# Antibody replacements against a DUF2508 family protein

The surface covered by the binder was mostly helical. It ran from a stretch rich in glutamate and glutamine, across a band of exposed leucines, to a short loop, and it also took in part of the C-terminal region. The target was a DUF2508 family protein from Lacticaseibacillus saniviri, and the binder was an antibody Fv.

Target sequence: MFGRTKHQLKTQADQQLLEDIEEARLQIRLKRDLMTQMTDTDEQLKMSLLIQQGIFNFLYHQARVRQVSPKQVAAITAQRMNRDY

Starting binder: VH: DVQLQESGPSLVKPSQTLSLTCSVTGDSSDFFRLSWIRKFPGNRLEYMGYVNRFGITNYNPSLKSRISITRDTSKNQYYLDLNSVTTEDTATYYCANNYAFYWGQGTLVTVSA VL: DIVLTQSPATLSVTPGNSVSLSCRASQSVEFLLHWYQQKSHESPRLLIKAMLILESGIPSRFSGSGSGTDFTLSINSVETEDFGMYFCQQSESYPLTFGGGTKLEIK

Computed backbone of the complex, before any changes:
């Protein structure tokens, strides 16, 4: 009984991790787009972008270490840089 | 491109369950959340919630006890169930992707005795 | 929930003139404020995402500005095709929320 409960919790955590990775990618794309449109250097936006990139890298590393759906992780990192939101 | 199409009954009686389908066609590879949004008479918009491609849901607390958003992995279809409807639930219902950037055409649902 | 307050509720304009529509948030949404146009019997159409990014296919007479809690949609030299409802929407936190809308009508 506890083993099944632990399995369900790990599955939900893995799926939440994948969701968080997708959110981070969306934020990075929006912030990069915003930076190309601004005429002045915005240090708060630059810092926010760097933070979001760090979050993505950390979550991606966690997904690999935890062996979270290797096929879906690979699909997330595939060249979809201009993906629609 | 992705295309979203809502379908379901246009008339539902009070106390029944409102059930709608969102059919997703085209390139859905970027599509990680399906949201439901409704527009009341008088132009007020309400975000109802989402389901992601793994089945994880996030519901507006105002609807939490009545709402269920699900998907059929074999049909690329998403479903909205809203229980115990009243005339206050009369609205145009839309499905949308991610941050609600792209919307379906909408379907008007009237709740009336 | 983050409340978005749009003003004015209705804005009458003669084609050729410029207008500004306001959206104010009850707390900071940073830059995650989006603008939509909705005409009668149509679904919302994205105009501006993330405060100032013009969506592909939207005329350059549309622009956005603002920050944090105060945002503006500007339409330079309004055309007759521009009338309809305009909504702001935030995606900083869930649930996503929308403003009450501004109706743009031809004077």
């Amino acid at each position: 009984m506890f083993g099944r409960t632990k399995h369900q919790l790990k599955t939900q955590a893995d799926q939440q991790l994948l969701e968080d990775i997708e959110e981070a990618r969306l934020q990075i794309r929006l912030k990069r787009d915003l930076m190309t449109q601004m005429t002045d250097t915005d240090e708060q936006l630059k810092m926010s972008l760097l933070i979001q990139q760090g979050i993505f890298n950390f979550l991606y590393h966690q997904a690999r270490v935890r062996q979270v759906s290797p096929k879906q992780v690979a699909a997330i990192t595939a060249q979809r840089m201009n993906r629609d939101y | 491109d992705v295309q979203l199409q809502e379908s379901g009954p246009s008339l539902v009686k009070p106390s029944q369950t409102l059930s709608l389908t969102c059919s997703v066609t085209g390139d859905s590879s970027d599509f990680f959340r399906l949201s439901w949004i409704r527009k009341f008479p008088g132009n007020r918009l309400e975000y109802m919630g989402y389901v992601n491609r793994f089945g994880i849901t996030n519901y507006n607390p105002s609807l939490k006890s009545r709402i269920s958003i699900t998907r059929d992995t074999s049909k690329n279809q998403y479903y909205l169930d809203l229980n115990s409807v009243t005339t206050e639930d009369t609205a145009t219902y839309y499905c949308a992707n991610n941050y609600a950037f792209y919307w379906g055409q909408g379907t008007l649902v009237t709740v009336s005795a | 929930d983050i409340v978005l307050t749009q003003s004015p509720a209705t804005l009458s304009v003669t084609p050729g003139n410029s207008v500004s529509l306001s959206c104010r948030a009850s707390q900071s949404v940073e830059f995650l404020l989006h603008w939509y146009q909705q005409k009668s019997h149509e679904s919302p159409r994205l105009l501006i995402k993330a405060m100032l990014i013009l969506e592909s296919g939207i005329p350059s007479r549309f622009s956005g500005s603002g920050s944090g809690t105060d945002f503006t949609l500007s339409i330079n030299s309004v055309e007759t095709e521009d009338f309809g409802m305009y909504f702001c929407q935030q995606s900083e936190s869930y649930p996503l929320t929308f403003g009450g809308g501004t109706k743009l009508e031809i004077k």

Every structure and outcome here came from a computer's prediction of the interface, and none was measured at the bench. Each candidate was built on the best design so far, called the reference, and compared with it. Binder residues carry the prefix VH or VL, and residues without one belong to the target. Numbering is sequential along each chain and follows no antibody scheme.

## VH Y99R

VH Y99R was expected to weaken the complex greatly. In the reference, this CDR-H3 tyrosine hydrogen-bonded to E23 and lay against E23, L26 and L30, serving both a charged residue and its greasy neighbours. The candidate could not be placed reliably on the target. Arginine could in principle pair with E23, but it was probably a poor substitute for a ring beside the leucines. The starting design remained the reference.

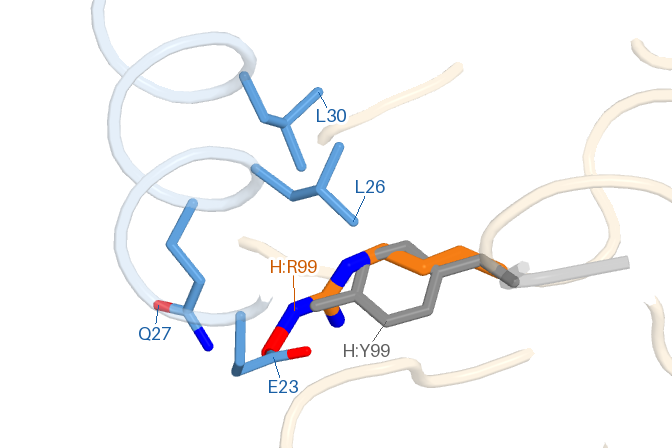
VH Y99R near E23, L26, Q27 and L30, with the old side chain in gray, the new one in orange and target residues in blue. Dashes in these pictures mark polar contacts in a single prediction; the description keeps to bonds found in a majority of the models.

## VH S29T

For VH S29T, the predicted consequence for complex formation was a loss. The CDR-H1 serine had made no lasting contact with the target, yet with threonine the position of the binder became uncertain. The contacts did not explain this result, and the serine was retained.

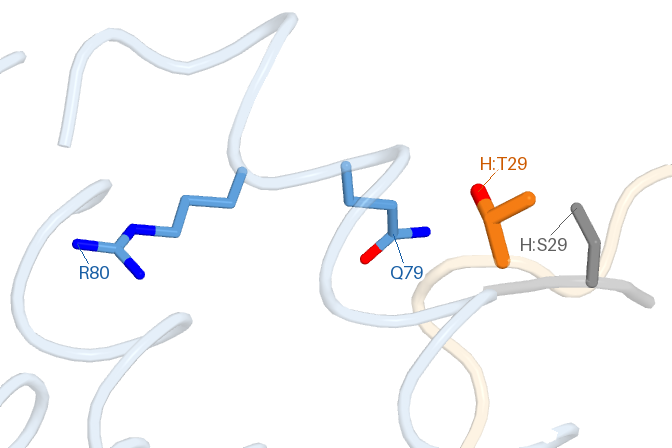
VH S29T near Q79 and R80.

## VL L32F

When VL L32F was applied, computed binding stayed about flat. The CDR-L1 leucine had only grazed Q27 and L30, whereas the larger phenylalanine rested against both. A hydrogen bond also appeared between VH N52 and E19. The site evidently had room for a ring, but the added contact brought no clear benefit, and the replacement was set aside.

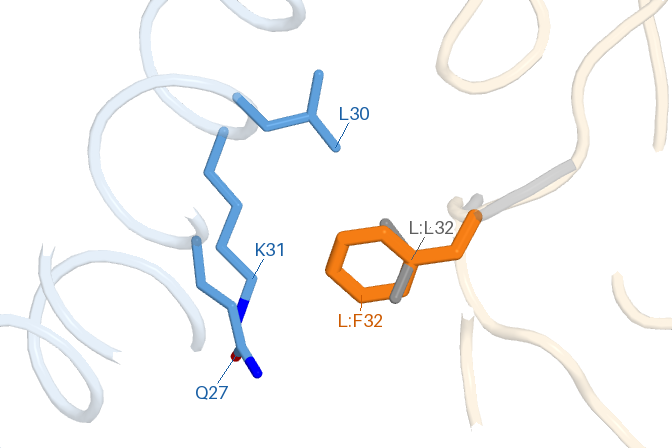
VL L32F beside Q27, L30 and K31.

## VH N98D

The sequence containing VH N98D was predicted to bind about as tightly as the reference. The CDR-H3 asparagine had hydrogen-bonded to the backbone of Y85. Aspartate, similar in shape but without the amide donor, lost that bond and leaned on L26, while VH N52 again bonded to E19. The bond to Y85 was apparently dispensable or compensated for. The reference did not change.

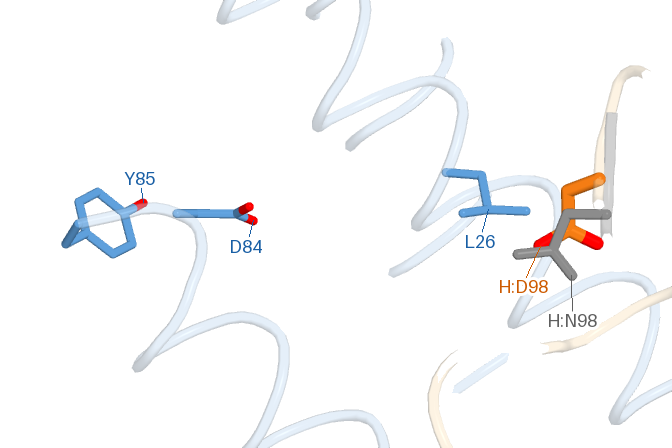
VH N98D with L26, D84 and Y85.

## VH F32L + VH R33G + VH F54K + VL L32F

Compared with the reference, VH F32L + VH R33G + VH F54K + VL L32F produced far looser predicted binding, with no dependable binding geometry. VH F32 had covered E19, E22 and L26, VH R33 had formed salt bridges with E19 and E23, and VH F54 had sat against Q15, L18 and Q72.

Stripping rings and a positive charge from this acidic helix plausibly removed both shape and charge complementarity. VL L32F had been tolerated alone, which pointed toward the VH replacements without singling one out. None was kept.

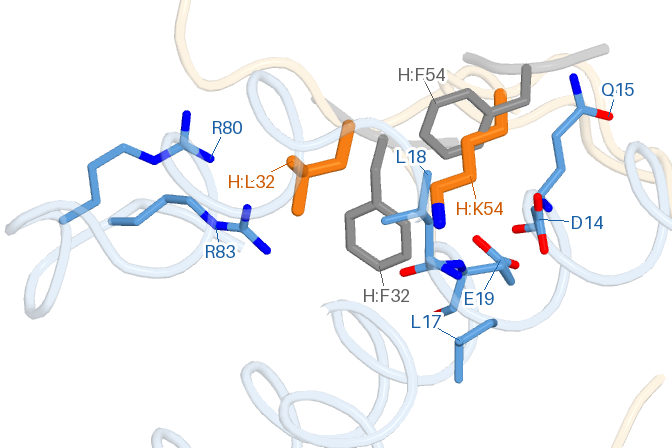
VH F32L and VH F54K, laid onto the reference pose, near Q15, L18, E19, R80 and R83.

## VH R33K + VH Y50W + VH F101L + VL K49M

VH R33K + VH Y50W + VH F101L + VL K49M was expected to leave the complex much weaker, and the model settled on no trustworthy arrangement. In the reference, VH R33 had paired with E19 and E23, VH Y50 had hydrogen-bonded to E19, and VH F101 and the framework residue VL K49 had both touched Y85.

Lysine keeps arginine's charge but lacks its broad, forked tip, and tryptophan lacks tyrosine's hydroxyl. Either difference could have disturbed the bonding around E19, although the replacements next to Y85 could also have been responsible. The set was discarded.

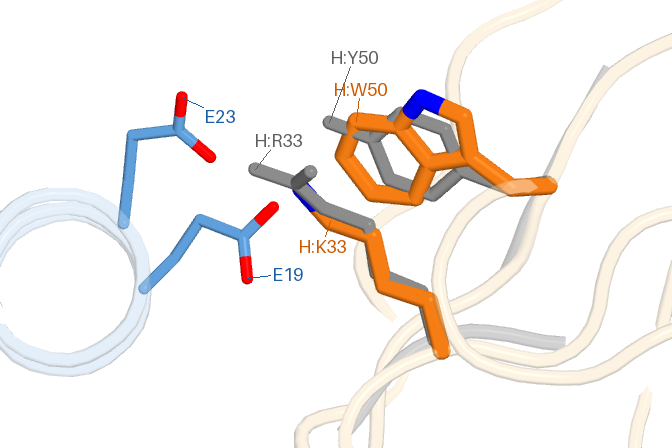
VH R33K and VH Y50W, laid onto the reference pose, beside E19 and E23.

## VH Y99N

The computed consequence of VH Y99N was a large loss, with no reliable placement of the binder. Asparagine can donate a hydrogen bond, but it is much shorter than tyrosine and probably could not span E23, L26 and L30. As with arginine, polarity alone seemed insufficient, so the tyrosine stayed.

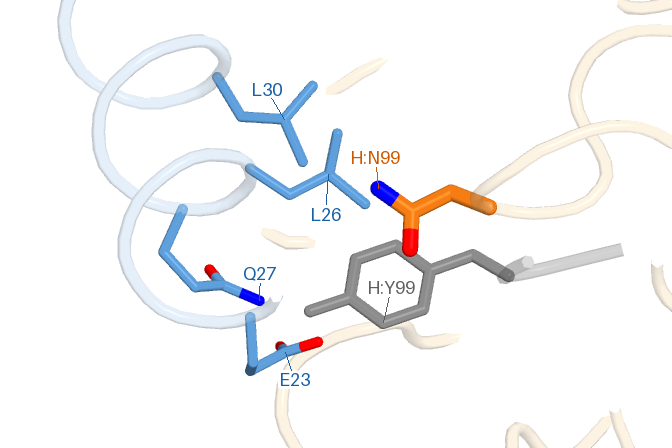
VH Y99N among E23, L26, Q27 and L30.

## VH Y99P

With VH Y99P applied, predicted binding fell steeply, and the model again found no convincing complex. Proline offers neither a donor for E23 nor a broad face for L26 and L30, and it constrains the backbone. Since arginine, asparagine and proline differ so much, the simplest inference was that all suffered from losing the tyrosine ring. The reference was unchanged.

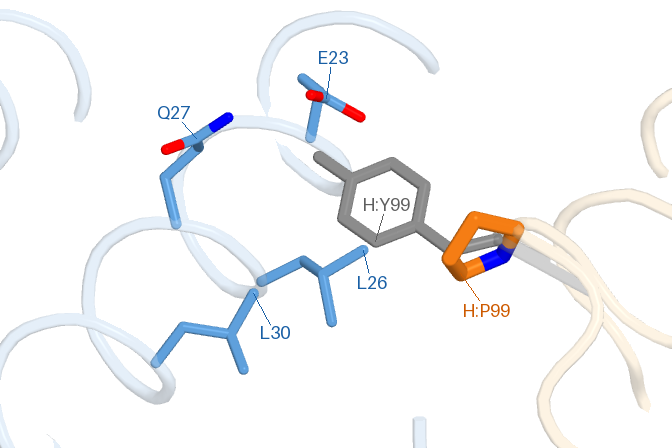
VH Y99P, laid onto the reference pose, near E23, L26, Q27 and L30.

## VH I56L

The sequence containing VH I56L was predicted to bind more tightly. In CDR-H2, isoleucine had touched Q15, while leucine reached Q16 and E19. VH Y50 and VH F54 also gained close contact with E19, and VH N52 hydrogen-bonded to it.

Moving the side chain's branch point may have let the loop settle more snugly around E19. The VH N52 bond had also appeared in candidates with flat outcomes, so it was unlikely to be the whole explanation. This candidate became the reference.

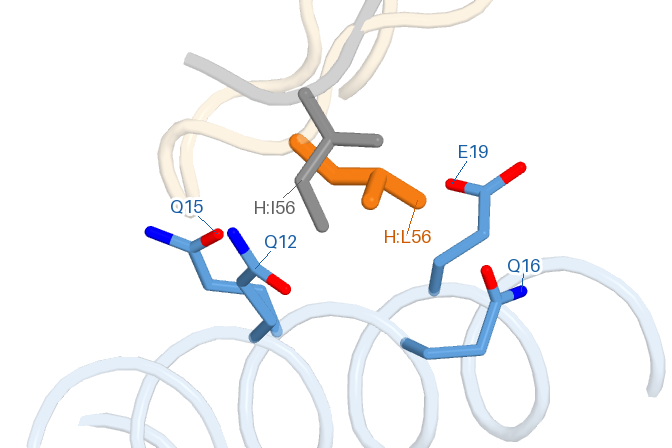
VH I56L beside Q12, Q15, Q16 and E19.

## VH F32G

Against the new reference, VH F32G produced looser computed binding. The CDR-H1 ring had lain across E22 and L26, but glycine scarcely reached E22, and the binder shifted. VH F54 lost its backbone hydrogen bond to Q15 and its contacts with E19 and E22.

Contacts gained elsewhere, including VH F101 with Y85 and a hydrogen bond from VL E30 to S48, did not make up the difference. The ring probably helped to seat the neighbouring loop as well as covering the helix, and it was retained.

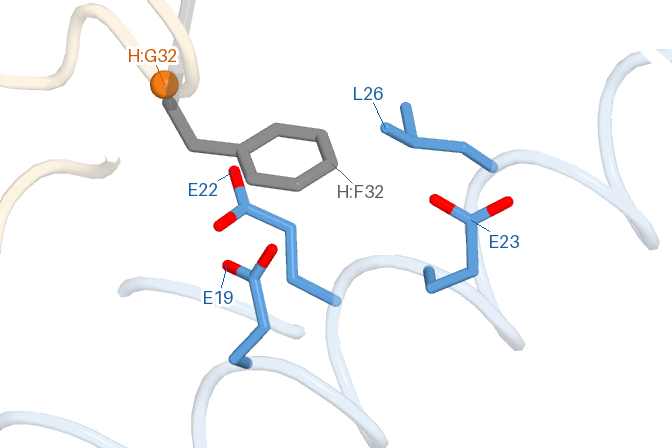
VH F32G with E19, E22, E23 and L26.

## VL F31Y

VL F31Y was expected to leave the strength of the complex about unchanged. The CDR-L1 tyrosine preserved phenylalanine's contacts with L34 and L45 and added a hydrogen bond to D42. An exposed hydrogen bond often gains little because it displaces bonds to water, which may have been the case here. The replacement was not adopted at this step.

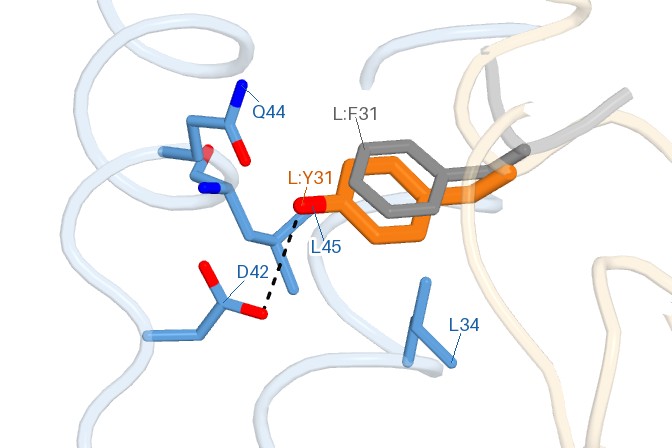
VL F31Y among L34, D42, Q44 and L45.

## VH D30S + VH N98S + VH F101I + VL L32K

For VH D30S + VH N98S + VH F101I + VL L32K, the predicted consequence was a large loss, and the binder's placement was uncertain. In the reference, VH D30 had formed salt bridges with R25, R29 and R83, and VH F101 had rested on L30. VH N98 had just brushed L26, as VL L32 had brushed Q27 and L30.

Serine removed the charge facing the arginines, isoleucine removed a ring, and lysine brought a charge close to a leucine. Any of these might have been costly, but their effects could not be separated. None was carried forward.

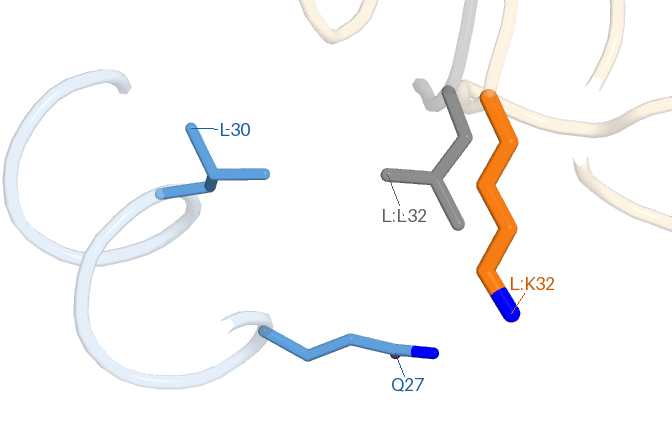
VL L32K, laid onto the reference pose, near Q27 and L30.

## VH F54Y + VH L56V + VL F31Y + VL L52K

When VH F54Y + VH L56V + VL F31Y + VL L52K was applied, predicted binding went up. VH Y54 kept the backbone hydrogen bond to Q15 and the ring contacts with Q15, L18, E19, E22 and Q72, and it added a hydrogen bond to E22. The smaller VH V56 touched Q15 and Q16 in place of Q16 and E19.

VL Y31 stayed against L34 and L45 while hydrogen-bonding to D42 and the backbone of L45. In CDR-L2, VL K52 met M38, whereas leucine had met L34 and Q37. VL E30 also gained a hydrogen bond to S48.

Both tyrosines added polar contacts without giving up a ring, a plausible source of the gain. However, VL F31Y alone had made little difference and the others were never isolated, so the credit belonged to the set. It became the reference.

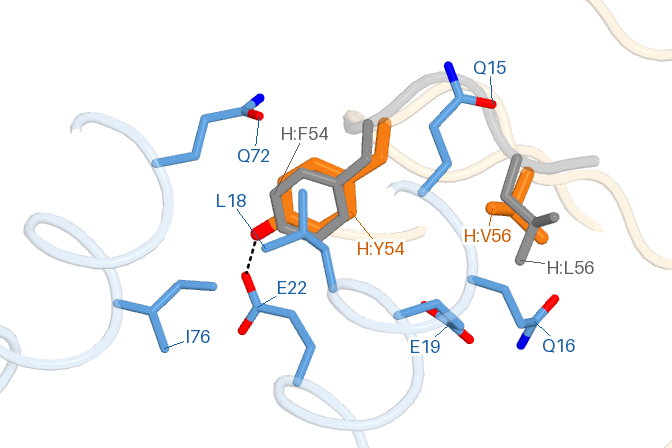
VH F54Y and VH L56V with Q15, Q16, L18, E19, E22 and Q72.

## VL E30F

The sequence containing VL E30F was predicted to bind more loosely. The CDR-L1 glutamate had formed a salt bridge with K31 and a hydrogen bond to S48, whereas phenylalanine found no stable partner. Next door, VL Y31 lost its bonds to D42 and the L45 backbone.

New hydrogen bonds, from VL Y31 and VH Y99 to Q27 and from the VH S29 backbone to Q79, did not compensate. This polar spot seemed to favor a carboxylate over a hydrophobic ring, and the replacement was dropped.

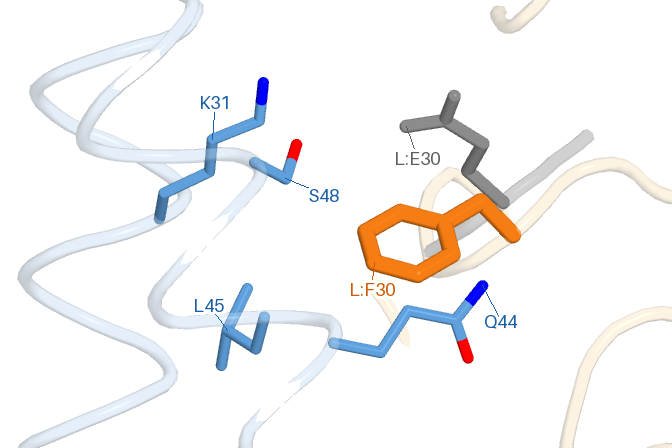
VL E30F near K31, Q44, L45 and S48.

## VL E30D

Compared with the reference, VL E30D produced tighter predicted binding. Aspartate kept the salt bridge with K31 and the hydrogen bond to S48, and VL K52 gained contact with Q37. The shorter side chain may have made the same interactions with less flexibility to lose, although the contacts alone did not establish this. The replacement was kept.

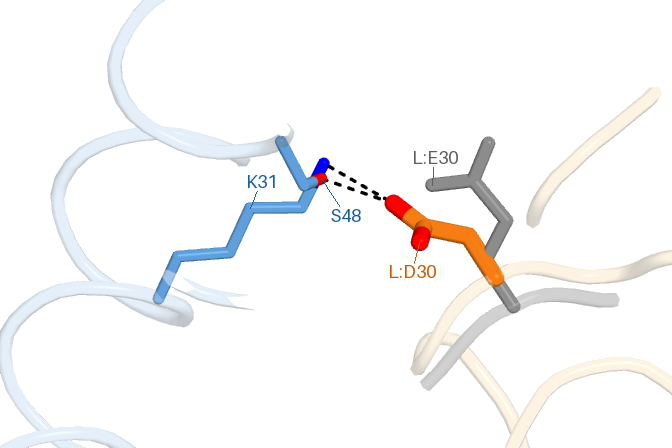
VL E30D beside K31 and S48.

## The resulting design

The best design overall carried VH F54Y + VH I56V + VL E30D + VL F31Y + VL L52K relative to the start. It was predicted to bind far better than the starting design, with a confidently modelled interface.

Final binder: VH: DVQLQESGPSLVKPSQTLSLTCSVTGDSSDFFRLSWIRKFPGNRLEYMGYVNRYGVTNYNPSLKSRISITRDTSKNQYYLDLNSVTTEDTATYYCANNYAFYWGQGTLVTVSA VL: DIVLTQSPATLSVTPGNSVSLSCRASQSVDYLLHWYQQKSHESPRLLIKAMKILESGIPSRFSGSGSGTDFTLSINSVETEDFGMYFCQQSESYPLTFGGGTKLEIK

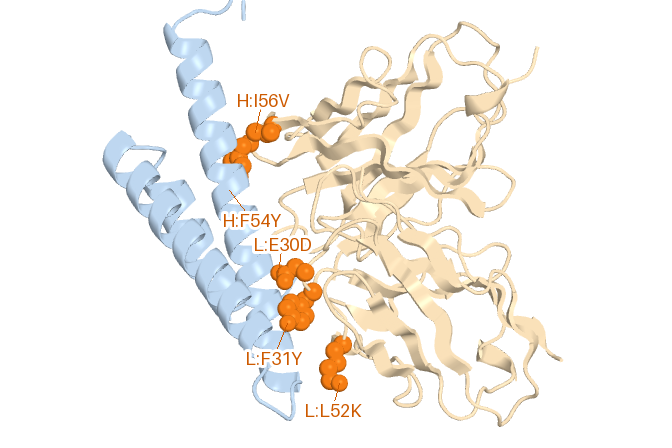
The whole final complex, with the target in pale blue, the binder in pale orange and side chains that differ from the start as orange spheres.

## What this target wanted from a binder

Along the acidic helix, the predictions favored aromatic rings combined with positive charges and hydrogen-bond donors. VH Y99 had the strongest support, bonding to E23 while covering L26 and L30, and VH F32 supplied a ring over E22 and L26. VH R33 paired with E19 and E23, VH R53 paired with E22, and VH Y50, VH N52 and VH Y54 added hydrogen bonds, although these residues were not tested singly. At VH 56, leucine was favored over isoleucine, and valine suited the final combination.

On the VL side, the predictions favored an acid at position 30 facing K31 and S48, with aspartate ahead of glutamate. Either ring tried at VL 31 suited L34 and L45, while VL M51, VL K52 and VL I53 covered the patch from D33 to M38.

The predictions argued against removing the ring at VH 99 or VH 32, putting a hydrophobic ring at VL 30, introducing threonine at VH 29, and replacing several residues around the acidic helix in ways that gave up rings or bonding groups. Extra contact alone, as with VL L32F or VL F31Y, was not enough to improve predicted binding.